# Editing a nanobody against a tail assembly chaperone

The surface that the nanobody covered on its target, a tail assembly chaperone, was built mainly from helices, with a strand and loops at its edges. It mixed greasy side chains with lysines and acidic residues.

Target sequence: MADIIINGTSYPLKFGMKFLREVNKRNVVPVEGMKGVTENVGMKWMIAELMDNSVEALADAIFTANKTESPRLTLPEIDEFLDSEETDIDGVFNDVIGFLEKANATKRLVQDMKDMVAKKKAEMELEDEII

Starting nanobody: QVQLVESGGGLVQPGGSLRLSCVASGFTFSRADMNWFRQAPGKEREFVAGVMGIVNLPYYADSVKGRFTVSRDDAKNTVYLQMNSLKPEDTGVYYCKRDEKGGLPPLWGQGTQVTVSS

All structures and binding outcomes here were computed predictions, not measurements. Numbering runs sequentially along each chain rather than by an antibody scheme.

At the start, the binder's second recognition loop, CDR2, lay against the target helices bearing W45 and V117. CDR1, CDR3 and framework residues met the target from K120 onward, and CDR1 also reached target P30. Each step edited the baseline, meaning the best binder so far.

## Step 1: P58I

P58I made the binder's predicted binding far worse. The CDR2 proline had rested against target D52, and with isoleucine no reliable complex emerged. Proline restricts the backbone, so it may have helped shape the loop. The starting design remained the baseline.

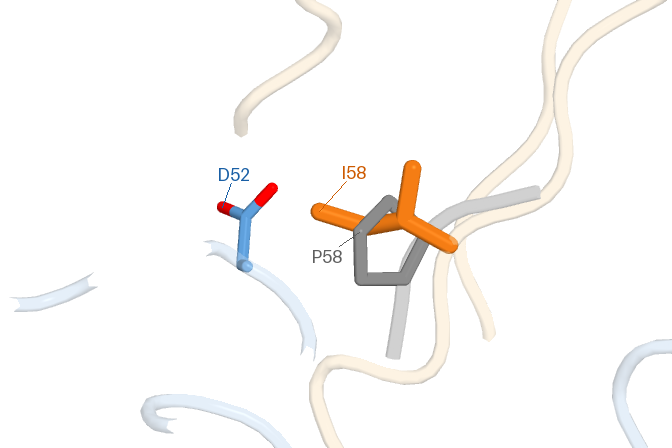
P58I laid onto the earlier pose near target D52, with the old side chain gray, the new one orange and target residues blue. In every panel, a dashed line is a polar contact in that particular model; the text follows the consensus of the predictions, so the two can differ.

## Step 2: P58N

The P58N variant was predicted to bind much less tightly than the baseline. Asparagine could in principle donate a hydrogen bond to target D52, but the binder could not be placed with confidence. Polarity alone apparently did not replace what proline offered, and the edit was dropped.

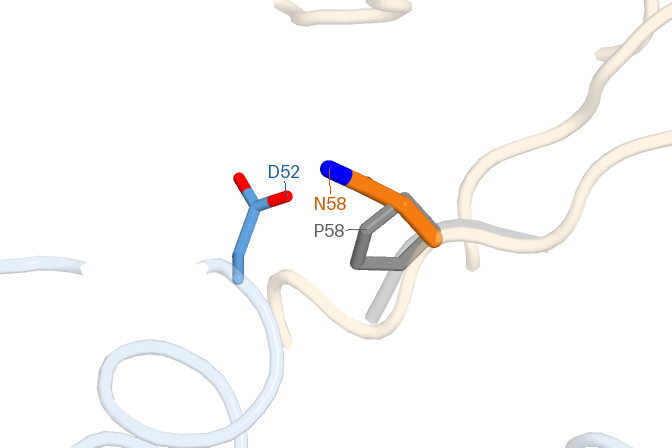
P58N laid onto the earlier pose beside target D52.

## Step 3: D33N+L57V

D33N+L57V appeared strongly unfavorable to modelled binding. In CDR1, D33 had formed a salt bridge with target K120, while L57 in CDR2 had nestled among target A48, M51, M113 and V117. The edits removed a charge and shortened a hydrophobic side chain, leaving no trustworthy pose. Their effects could not be separated, and neither was kept.

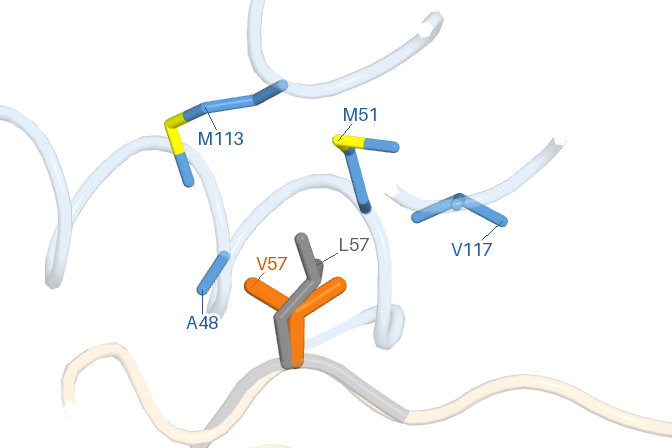
L57V laid onto the earlier pose among target A48, M51, M113 and V117.

## Step 4: R31E

With R31E, predicted affinity stayed about where it was. The CDR1 arginine had hydrogen-bonded to the backbone of target P30, whereas glutamate sat near the like charge of target E32. The exchange looked costly, but such contacts may count for little where water can reach them. The baseline kept R31.

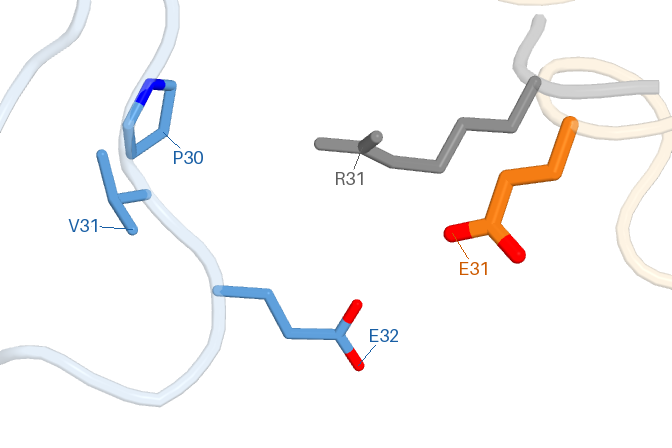
R31E beside target P30, V31 and E32.

## Step 5: V55I

V55I improved the binder's predicted hold on the target. Both side chains at this CDR2 position lay against target K44 and W45. Isoleucine adds a carbon while keeping valine's branching, so it may have filled the same space more snugly. The variant became the baseline.

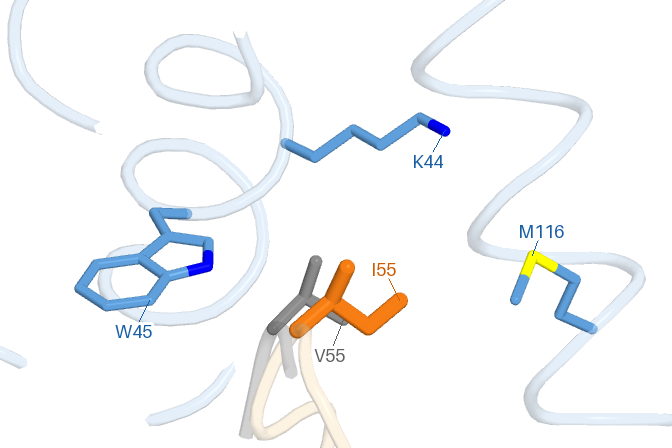
V55I with target K44, W45 and M116.

## Step 6: I54F

The I54F variant was expected to bind far less tightly than the baseline. In CDR2, I54 had touched target V29 and made a backbone hydrogen bond to target W45. Phenylalanine met target V41 instead, and binder I55 lost contact with target K44. The bulky ring probably disturbed this part of the loop, and I54 stayed.

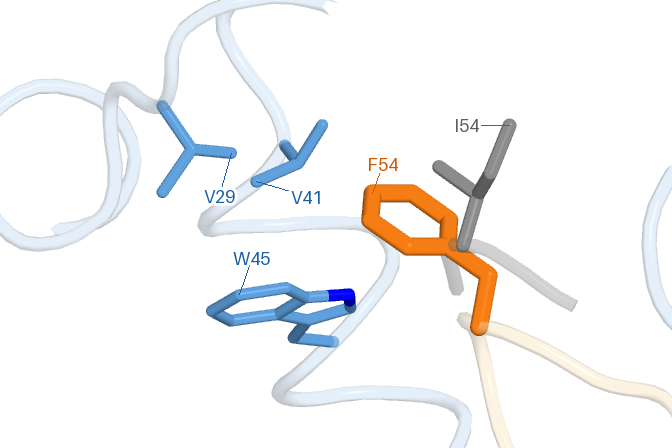
I54F with target V29, V41 and W45.

## Step 7: I55V+P58K

Placed in the baseline, I55V+P58K seemed favorable to computed binding. The restored valine still met target K44 and W45, while K58 leaned on target D52 and added a salt bridge to it. Binder Y60 lost a hydrogen bond to that aspartate, and binder W108 left target I131.

This became the baseline. It differed from the start only by P58K, yet surpassed a design that had already beaten the start, so lysine could be credited with the net gain. Charge pairing, which neither isoleucine nor asparagine could offer, was the likely reason.

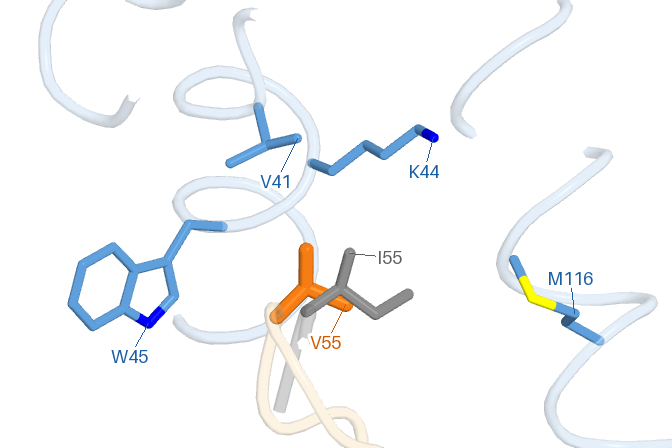
I55V with target V41, K44, W45 and M116.

## Step 8: K58G

With K58G, predicted affinity fell sharply. Glycine gave up the packing and salt bridge with target D52 and only grazed target V117. Binder Y60 regained its hydrogen bond to target D52, evidently too little compensation. Glycine may also have loosened the loop, and K58 was retained.

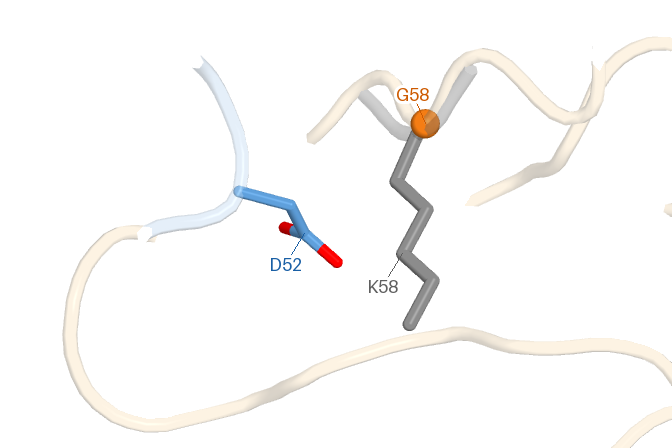
K58G beside target D52.

## Step 9: D33I

D33I made modelled binding much worse. Aspartate had pressed against target K120 and paired with its charge, whereas the isoleucine variant found no dependable placement. This single edit suggested that the lysine needed its acidic partner, an idea consistent with step 3. The baseline was unchanged.

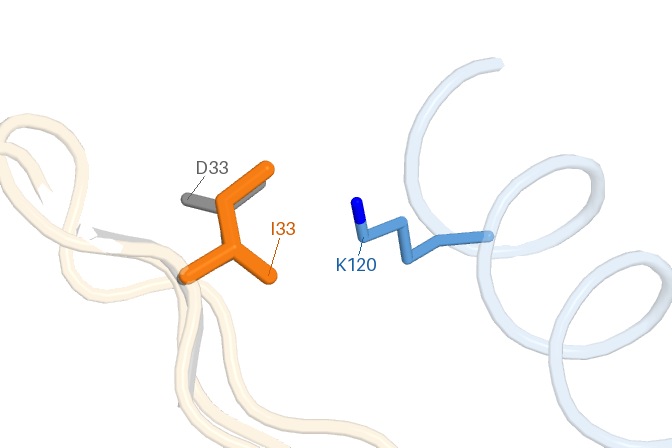
D33I laid onto the earlier pose beside target K120.

## Step 10: Y59K

The Y59K variant was predicted to bind less tightly than the baseline. The CDR2 tyrosine had lain along target K120 and K121. With lysine, the binder adopted a different pose in which the new residue met target N27 and W45. Repulsion from the target lysines may have driven the move, and the edit was set aside.

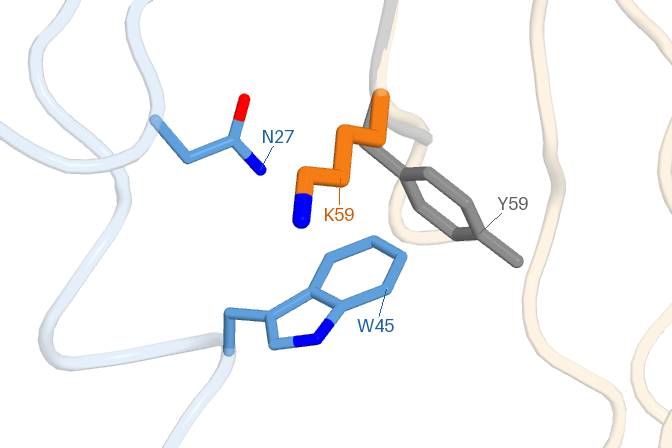
Y59K near target N27 and W45, with the old binder laid onto the new pose.

## Step 11: N35L

N35L appeared unfavorable to predicted binding. Leucine kept this CDR1 position in contact with target M124, seemingly a good hydrophobic match. However, binder D33 lost its packing against target K120, and framework F37 lost touch with target M124. Leucine may have crowded its neighbors, and the baseline kept N35.

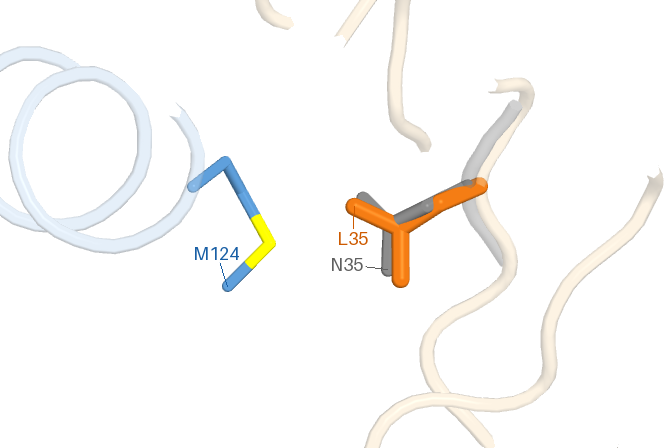
N35L beside target M124.

## Step 12: Y59G

With Y59G, computed affinity dropped steeply. Glycine removed the ring that had covered target K120 and K121, and no convincing pose remained. Lysines have long hydrocarbon stems, and a flat ring against them probably helped seat the binder. Y59 stayed.

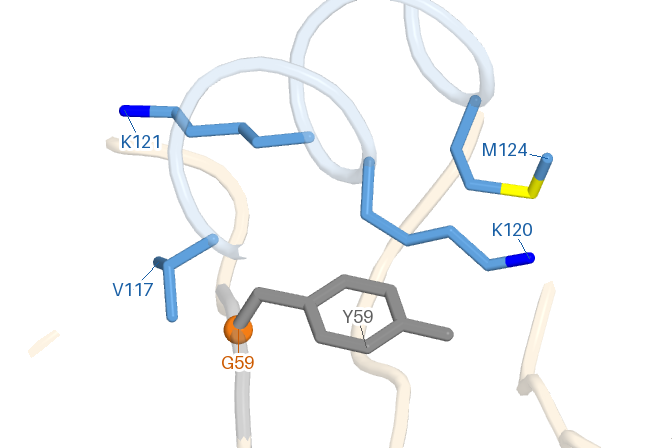
Y59G laid onto the earlier pose near target V117, K120, K121 and M124.

## Step 13: Y59F

Y59F left the binder far worse in predicted binding. Although only a hydroxyl was removed, the pose shifted, and the ring moved from target K120 and K121 to target V117, K120 and M124. Binder D33 lost its salt bridge and packing with target K120, and binder N35 traded target M124 for a hydrogen bond to that lysine.

New contacts from binder T28 to target E32 and binder R31 to target E39 did not compensate. Tyrosine's own contacts did not explain why its hydroxyl mattered so much. The edit was discarded.

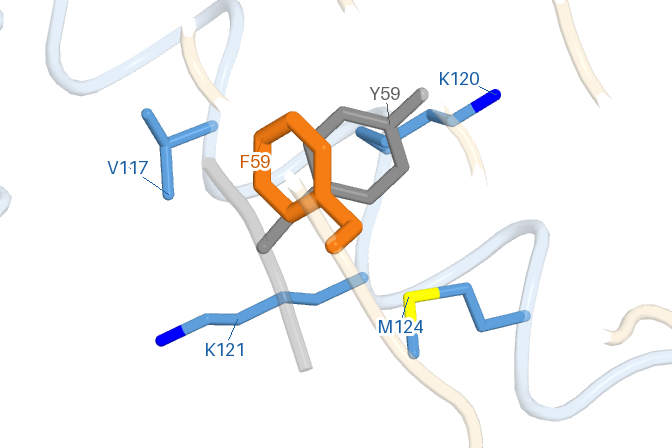
Y59F with target V117, K120, K121 and M124.

## Step 14: L57Y

The L57Y variant was modelled as binding much less tightly than the baseline. Leucine had sat among target A48, M51, M113, M116 and V117; tyrosine lost target M113 and M116 and reached target D52. The pose shifted, pulling binder N35 and F37 off target M124, despite gains that included a salt bridge from binder R31 to target E39. The ring was probably too large for this hydrophobic patch, and L57 remained.

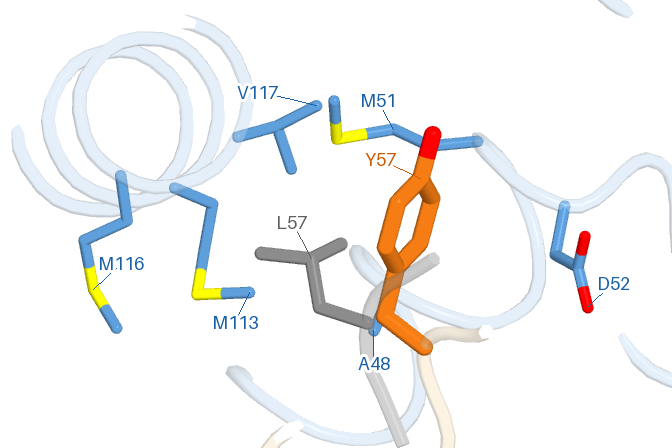
L57Y among target A48, M51, D52, M113, M116 and V117.

## Step 15: N56W

Added to the baseline, N56W seemed to favor predicted binding. This CDR2 asparagine had made no consistent contact, while tryptophan settled against target W45. Its broad ring plausibly buried more hydrophobic surface from a position that had no contact to give up. The variant became the baseline.

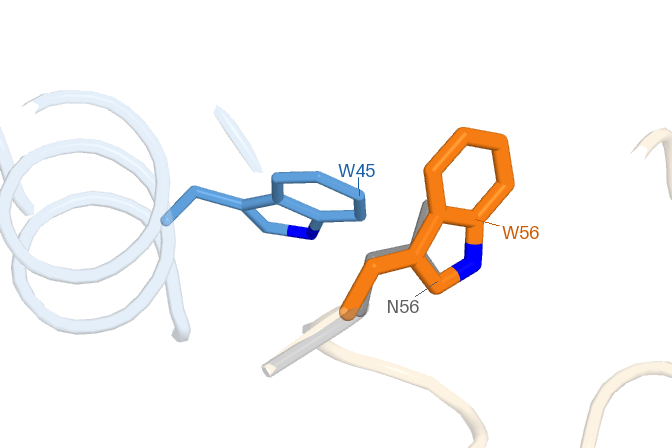
N56W beside target W45.

## Step 16: K97R

With K97R, expected affinity was essentially unchanged. Either side chain at this CDR3 position formed a salt bridge with target E127, suggesting that either positive group would serve. Binder D99 lost its salt bridge to target K120 without an evident net cost. The baseline kept K97.

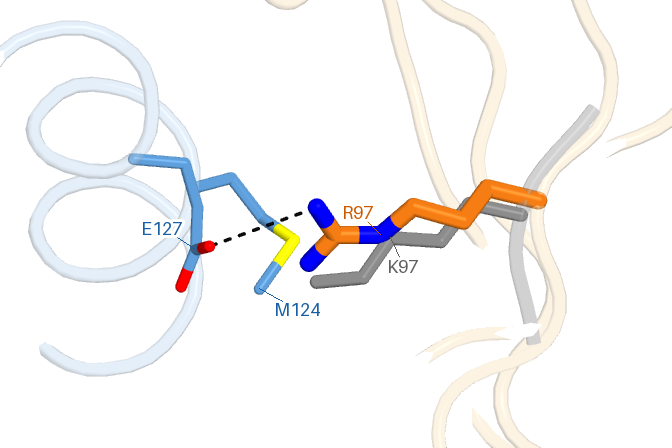
K97R with target M124 and E127.

## Step 17: M52G

M52G weakened the binder's predicted binding. The CDR2 methionine had lain against target M116 and K120, and glycine made no lasting contact. Binder D33 also lost its packing with target K120, while binder L57 exchanged target A48 and M113 for target M51. Methionine may therefore have braced its neighbors too, and it was retained.

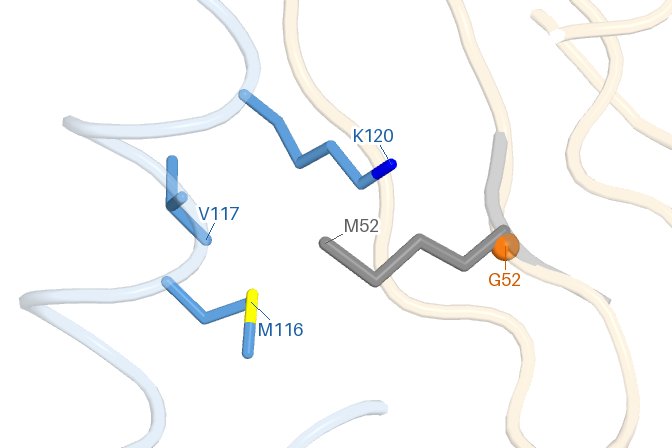
M52G with target M116, V117 and K120.

## The final design: N56W+P58K

The best design was the baseline from step 15, which carried N56W+P58K relative to the start, V55I having been reversed along the way. It was predicted to bind far better than the starting nanobody, with a confidently modelled interface.

Final nanobody: QVQLVESGGGLVQPGGSLRLSCVASGFTFSRADMNWFRQAPGKEREFVAGVMGIVWLKYYADSVKGRFTVSRDDAKNTVYLQMNSLKPEDTGVYYCKRDEKGGLPPLWGQGTQVTVSS

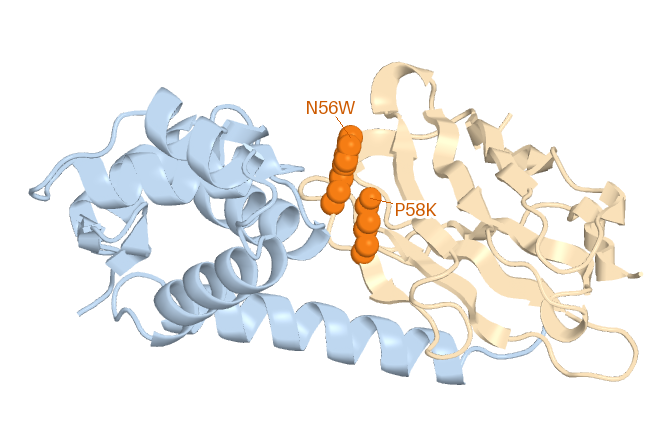
The whole final complex, with the target pale blue, the binder pale orange and the N56W and P58K side chains as orange spheres.

## What this target wants from a binder

The predictions favored a CDR2 closely fitted to the target helices. That meant methionine at binder position 52 against target M116 and K120, isoleucine at 54 against target V29, and leucine at 57 among target A48, M113 and V117. Around target W45, they favored a branched hydrophobic residue at binder position 55 and tryptophan at 56. Binder position 59 did best with tyrosine along target K120 and K121, and position 35 preferred asparagine to leucine beside target M124.

They also favored complementary charges, especially binder K58 facing target D52 and binder D33 facing target K120. Binder position 97 accepted lysine or arginine opposite target E127, and position 31 tolerated a charge reversal. Binder D62 and D99 formed further salt bridges, and framework F37 and F47 touched target M124, but these were never edited.

The changes to avoid, by these predictions, were aromatic rings at binder positions 54 and 57, glycine at 52, 58 or 59, isoleucine or asparagine at 58, and loss of the acid at 33. At position 59, even the seemingly conservative phenylalanine was strongly disfavored.